Editing a nanobody against Enterovibrio cytochrome C

Target, cytochrome C from Enterovibrio (possibly one domain of it): MIKTTSFVSLSVAALLSVSAATASDFSSQVDARQSSFLSMADNLRQMKKLEDGSDSDWEQIKTLALENAKIMSELPVMFPEGSAQGSKSKDAVWSKWDKFESGLVSLGGEFDVMALAADEQNAKALKSAMKTADRSCKSCHRAFRAKW

Starting nanobody: QVQLVESGGGLVQAGGSLRLSCAASGRISGFKIMGWFRQAPGKEREFVAAIFYSGAITYYADSVKGRFTISRDNAKNTVYLQMNSLKPEDTAVYYCAASSRADSTSLEYFEPDYWGQGTQVTVSS

Predicted structure:
Amino acid sequence: MIKTTSFVSLSVAALLSVSAATASDFSSQVDARQSSFLSMADNLRQMKKLEDGSDSDWEQIKTLALENAKIMSELPVMFPEGSAQGSKSKDAVWSKWDKFESGLVSLGGEFDVMALAADEQNAKALKSAMKTADRSCKSCHRAFRAKW
Amino acid sequence: QVQLVESGGGLVQAGGSLRLSCAASGRISGFKIMGWFRQAPGKEREFVAAIFYSGAITYYADSVKGRFTISRDNAKNTVYLQMNSLKPEDTAVYYCAASSRADSTSLEYFEPDYWGQGTQVTVSS
């Protein structure tokens, strides 16, 4: 019954790979932010499915929203300057960093609102936050993503 | 109807620690943003820290970054301020604050709807 053969996905040593930054090997940061965006998008899609019809799995919606709020809060550190190579990020990410970071924080705030709405079982507030998040995704994609 | 009640203030030596608590009561089970402000004698009230519902989004005044940690327990409808490495300059009345505004996702829009009565923190040198 106990199957704990999964290994620590990323070792502490991977977090210490900041030596020799002049070679600009940011592949792990690029992979991390791409995985983070994919996870966020998948979680949002799942929340929309659960919110449709007569589904009342408010705890699952809350869990996914909380996970997305956390993902968004962690994203800024995955965009070190010089990490555009090998990614779909425009240079505008770094030349307009305040706007980019503010957009990530704002989107995280919408997931925060979704979590509160799920805790209150407030379908109207949940749907409203989902619509705002969708607009933010499209707006951010247009401004900061070259091709996705 | 909604009340914010602070506790945990007191007298402490410089370099010491205190933990403030703020319990919210009333019909609302949670607030979008909860936080702390402080006011020293003869000074304007100033922002200290804020935390959003999920706990994932936090803000700190520059003067307290690295020394203070804000957290919340939504099951208890309570926000905490862990204050470490206290300095005499931290002496103030500390006020709990909260906002239920659903459309604010940044600190620049933290306009508290509710305030506590305050708790005195005194840091002696």

The site is a helical surface where the target's small A69 and G109 and hydrophobic V113, A115 and L116 lie alongside acidic D112 and D119. In the nanobody's CDR2, Y53 and S54 hydrogen-bond to D112, and A56 rests on A69. K32 in CDR1 meets target V113, and T105 in CDR3 meets target G109.

Numbering runs sequentially along each chain, and every edit is to the nanobody. Each round starts from the incumbent, the best design so far. Structures and outcomes alike are computed, not measured, and may be mistaken.

1. Problem: In CDR2, S54 hydrogen-bonds to target D112 and A56 touches target A69. Would S54T with A56F make binding worse or better? Solution: Far better, by prediction, and both edits are kept. The pose shifts. T54 retains the bonds and adds target L66 and A69, while F56 covers target A69, K70 and S73. Binder R27 gains a salt bridge to target E120, and CDR3's contacts rearrange. The added methyl group and ring probably bury more helical surface.

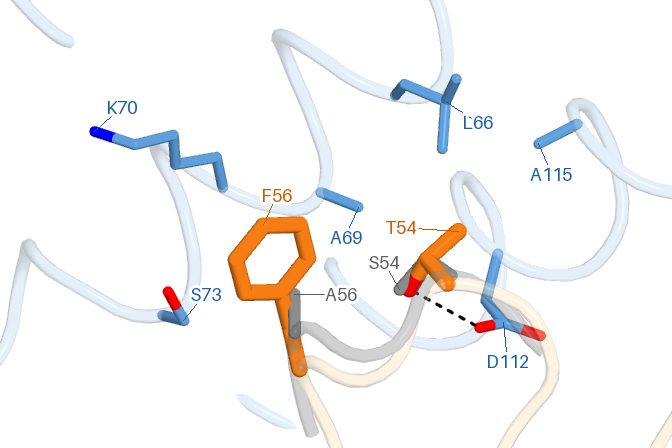
S54T and A56F, with old side chains gray, new ones orange, and target residues including A69, K70 and D112 blue. Only one of the repeated predictions is pictured each time, with dashes for its possible hydrogen bonds; the text goes by what most predictions agree on, which may be fewer bonds.

2. Problem: G30 in CDR1 grazes target L116, D119 and E120, and D103 in CDR3 grazes target N122 and A125. What would you expect G30K with D103G to do to binding? Solution: Probably weaken it, so the incumbent stays. K30 forms a salt bridge with target D119, but binder R27 loses its own, and binder A102 and L107 lose their packing. The new charge pair seemingly fails to repay those losses.

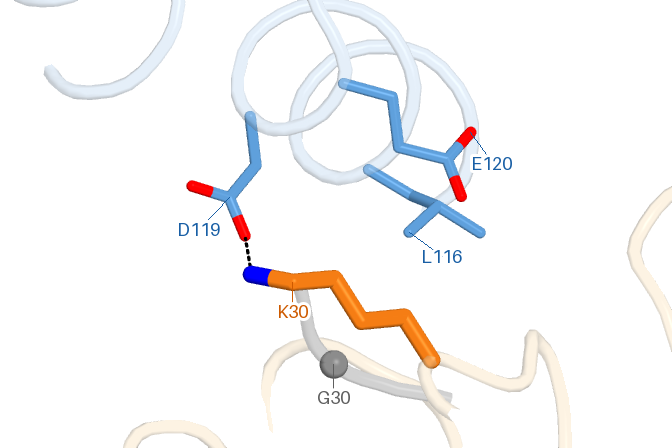
G30K beside target L116, D119 and E120.

3. Problem: F52 in CDR2 lies against target D112, while T105 in CDR3 now lacks a steady contact. Is F52L with T105G likely to hurt the interaction? Solution: Yes, it is predicted to, and the pair is dropped. L52 still meets target D112, and G105 brushes target G109. The pose shifts, bringing binder I57 and Y59 against the target but breaking contacts with target S73, L116 and E120, apparently a poor exchange.

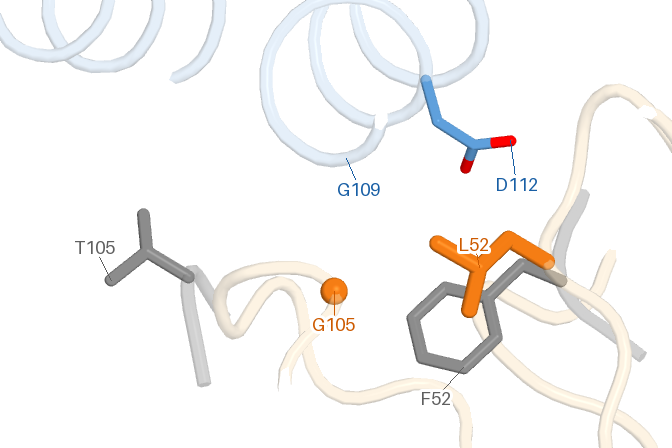
F52L and T105G beside target G109 and D112.

4. Problem: In CDR2, F52 contacts target D112, and I57 skims target V105, G108 and G109. Does F52L with I57L tighten or loosen the modelled complex? Solution: It loosens it greatly, and the incumbent stands. No reliable pose emerges, so contacts cannot explain the cost of these hydrophobic swaps.

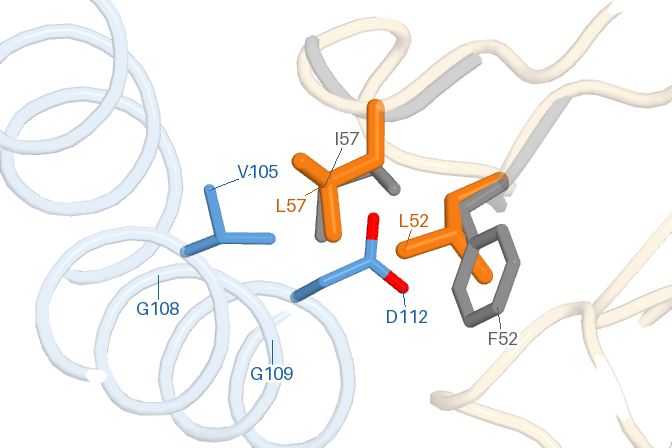
F52L and I57L laid onto the incumbent's pose, near target V105, G108, G109 and D112.

5. Problem: Binder Y53 lies on target A115 and L116 and hydrogen-bonds to D119, while binder F56 covers target A69, K70 and S73. Does Y53F with F56E reduce affinity? Solution: Yes, predicted affinity falls sharply, and neither edit is kept. The pose is uncertain, but losing the hydroxyl that suits D119, or trading a packing ring for a charge, could be responsible.

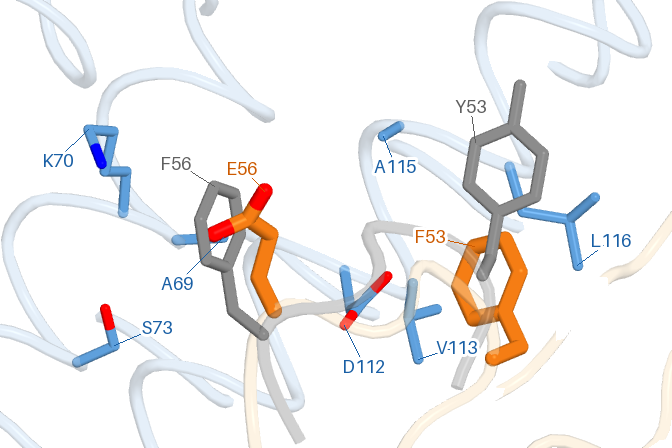
Y53F and F56E with target residues including A69, K70, A115 and L116.

6. Problem: G55 in CDR2 lightly touches target D112, as R101 in CDR3 does target L116. Would G55R with R101K make binding worse or better? Solution: Far worse in the prediction, so the incumbent remains. There is no dependable pose to inspect. Perhaps CDR2 needs glycine's small size or flexibility, though R101K may also contribute.

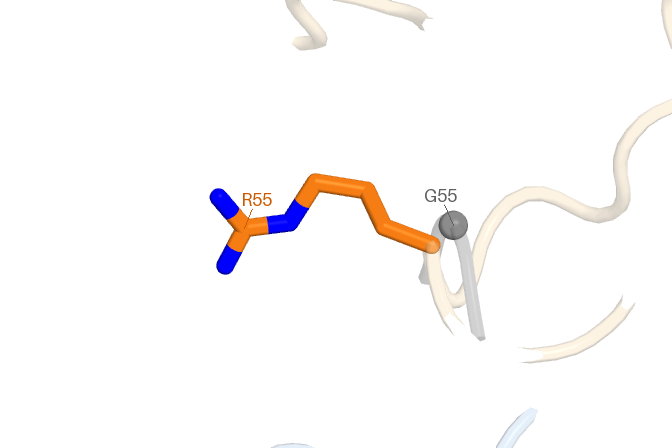
G55R laid onto the incumbent's pose, with no target residue close enough to draw.

7. Problem: Binder F52 meets target D112, and binder Y53 engages target D112, A115, L116 and D119. What should F52L with Y53R do to binding strength? Solution: It is expected to weaken it greatly, and both edits are discarded. The nanobody cannot be placed confidently. Although arginine complements acidic neighbours, it may replace tyrosine's ring poorly on the hydrophobic patch.

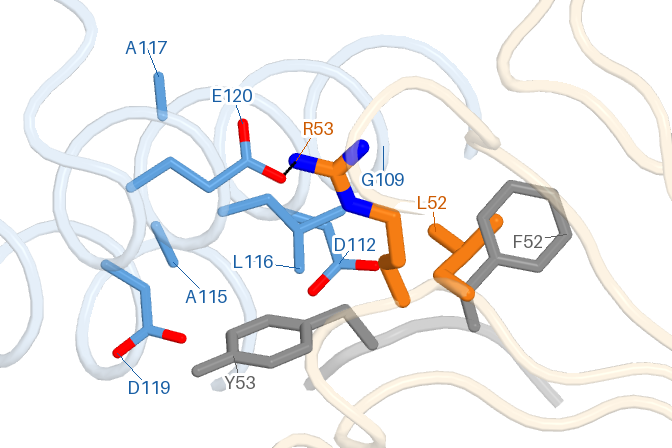
F52L and Y53R with target residues including D112, A115, L116 and D119.

8. Problem: S29 in CDR1 grazes target D119 and E120, while binder T54 nestles against target L66 and A69 and hydrogen-bonds to D112. Is S29Y with T54M likely to hurt? Solution: Yes, predicted binding suffers badly, and the incumbent holds. No trustworthy pose results. Methionine is longer than threonine and lacks its hydroxyl, a plausible mismatch here, but the bulky Y29 could matter too.

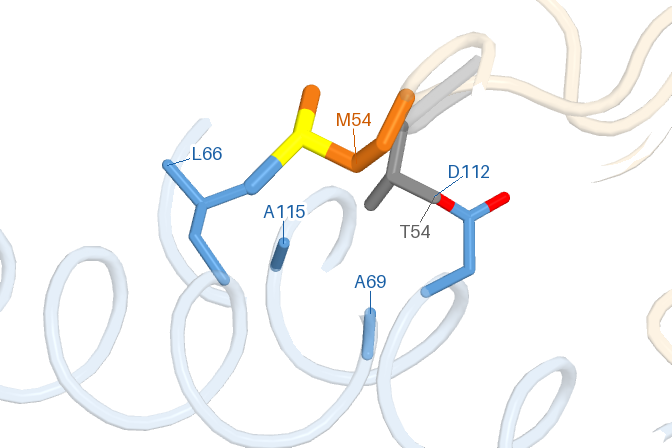
T54M beside target L66, A69, D112 and A115.

9. Problem: K32 in CDR1 now rests on target L116, and binder F52 on target D112. Does K32L with F52L tighten or loosen the modelled complex? Solution: It tightens it, and both edits carry forward. L32 lies against target D112 and V113, and L52 keeps the D112 contact. Binder S29 gains target E120, and binder I57 settles on target V105 and G108. Because F52L also appears in losing pairs, leucine's fit beside hydrophobic V113 is a tempting explanation, but K32L is not tested alone.

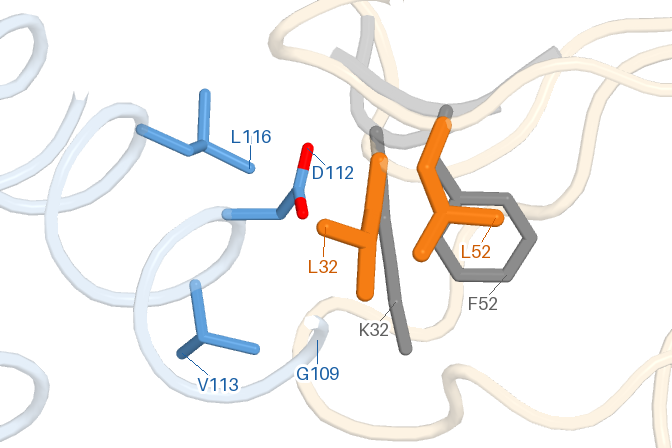
K32L and F52L beside target G109, D112, V113 and L116.

10. Problem: In CDR2, F56 spans target A69, K70 and S73, and I57 contacts target V105 and G108. Does F56V with I57L reduce affinity? Solution: Yes, computed affinity drops steeply, so the incumbent stays. V56 reaches only K70, L57 only G108, and binder T54 loses target A69. Valine is probably too small to cover the ring's footprint.

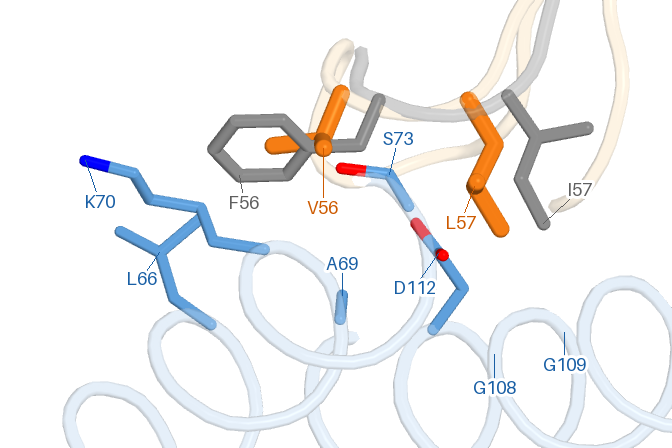
F56V and I57L with target residues including A69, K70, S73 and G108.

11. Problem: In CDR2, L52 meets target D112, and I57 meets target V105 and G108. In CDR3, D103 grazes target V113, and T105 rests on target G109. Would L52N, I57L, D103P and T105G together make binding worse or better? Solution: Better, by prediction, and all are kept. In a shifted pose, N52 hydrogen-bonds to target D112 and L57 reaches target S73, which F56 releases. P103 and G105 only skim the surface. Binder L32 adds target L116 and binder A102 adds target G109, while Y53 and T54 lose their backbone bonds to D112. Asparagine's amide plausibly suits that acid, and proline and glycine may reshape CDR3, but the credit cannot be divided.

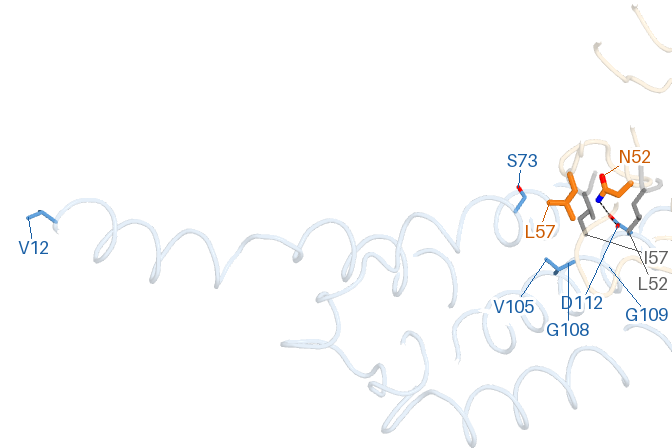
L52N and I57L with target residues including S73, V105, G108 and D112.

12. Problem: Binder L32 contacts target D112, V113 and L116, and S104 in CDR3 makes a backbone hydrogen bond to target S106. What would you expect from L32K with S104Q? Solution: Much weaker predicted binding, so neither is kept. The pose is unresolved. Returning a charge to the hydrophobic patch may be costly, consistent with round 9, although S104Q could also disturb CDR3.

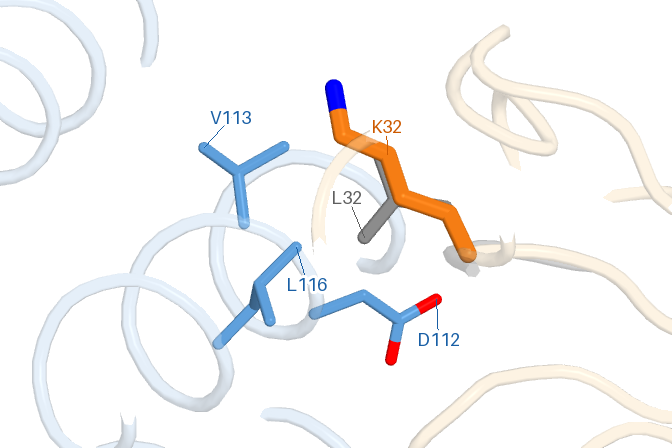
L32K laid onto the incumbent's pose, near target D112, V113 and L116.

13. Problem: In CDR2, Y53 engages target D112, A115, L116 and D119, and F56 covers target A69 and K70. In CDR3, A102 sits on target G109, and P103 brushes the surrounding helix. Are Y53I, F56S, A102H and P103Y likely to hurt? Solution: Yes, severely in the model, and the incumbent stands. No credible pose remains. Removing the CDR2 rings may strip away packing, while the larger CDR3 residues may crowd the helix.

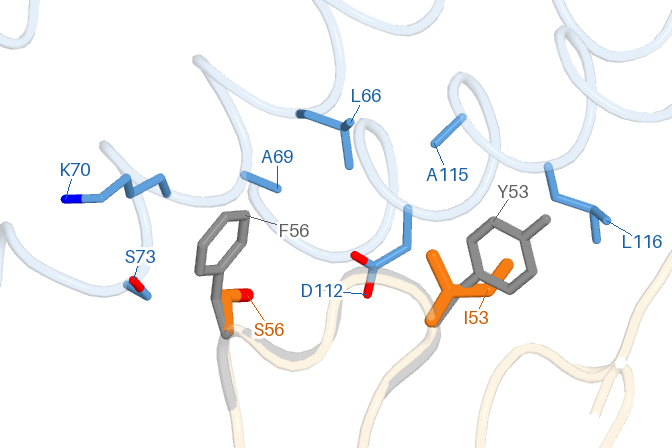
Y53I and F56S laid onto the incumbent's pose, with target residues including A69, K70, D112 and L116.

14. Problem: Binder G30 grazes target L116 and E120, and binder F56 lies on target A69 and K70. Does G30Y with F56T tighten or loosen the modelled complex? Solution: It loosens it greatly, and the pair is dropped. Y30 finds no steady partner, T56 keeps the same neighbours, and binder S29 and T54 even gain backbone hydrogen bonds. These contacts do not explain the loss, though threonine may bury less surface than phenylalanine.

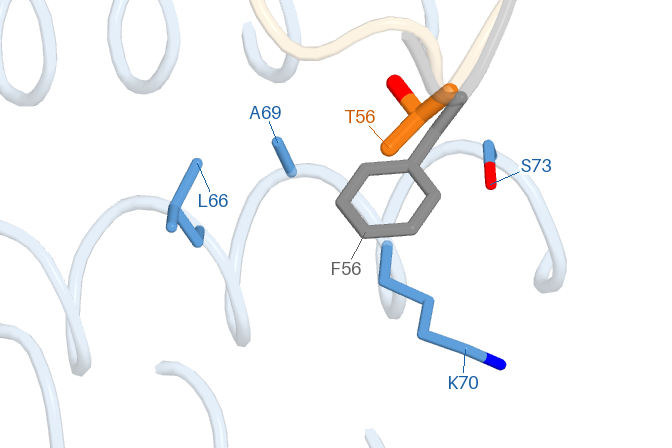
F56T beside target L66, A69, K70 and S73.

15. Problem: Binder Y53 hydrogen-bonds to target D119, and binder S104 has a backbone bond to target S106. Does Y53F with S104L reduce affinity? Solution: Yes, predicted affinity is far lower, and the incumbent remains. No reliable pose is available. As in round 5, the missing tyrosine hydroxyl is a suspect, but again another edit accompanies it.

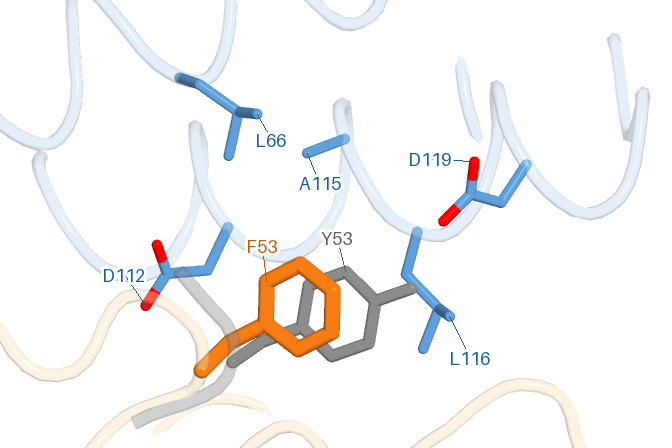
Y53F beside target L66, D112, A115, L116 and D119.

The best design comes from round 11 and is predicted to bind far better than the start. It carries K32L, F52N, S54T, A56F, I57L, D103P and T105G.

Final nanobody: QVQLVESGGGLVQAGGSLRLSCAASGRISGFLIMGWFRQAPGKEREFVAAINYTGFLTYYADSVKGRFTISRDNAKNTVYLQMNSLKPEDTAVYYCAASSRAPSGSLEYFEPDYWGQGTQVTVSS

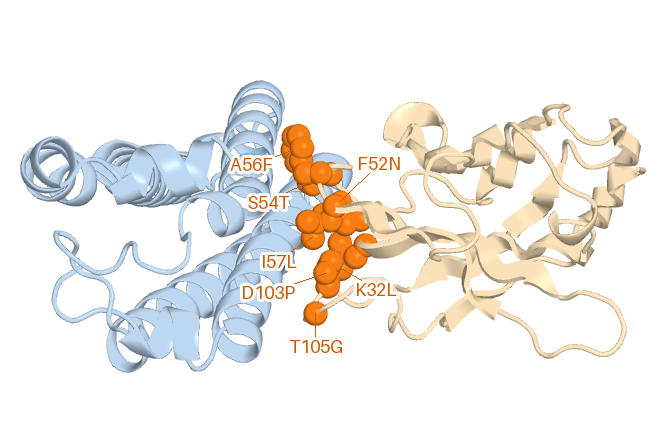
The final complex, with the target pale blue, the nanobody pale orange, and side chains that differ from the start as orange spheres.

Against this target, the predictions favor an interface led by CDR2. Compact hydrogen-bonding side chains, N52 and T54, address target D112. Y53 offers a ring to target A115 and L116 and a hydroxyl to D119, while aromatic F56 covers target A69 and K70. In CDR1, hydrophobic L32 suits target V113 and L116. Binder L57, A102 and S104 add support at target S73, G109 and S106, respectively.

These preferences are inferred from combined edits, and context matters: F52L, I57L and T105G each appear in both gains and losses. With that caution, the predictions favor avoiding large side chains at binder positions 30, 54, 55 and 104, lysine at 32, replacements for tyrosine at 53, and small or charged residues at 56.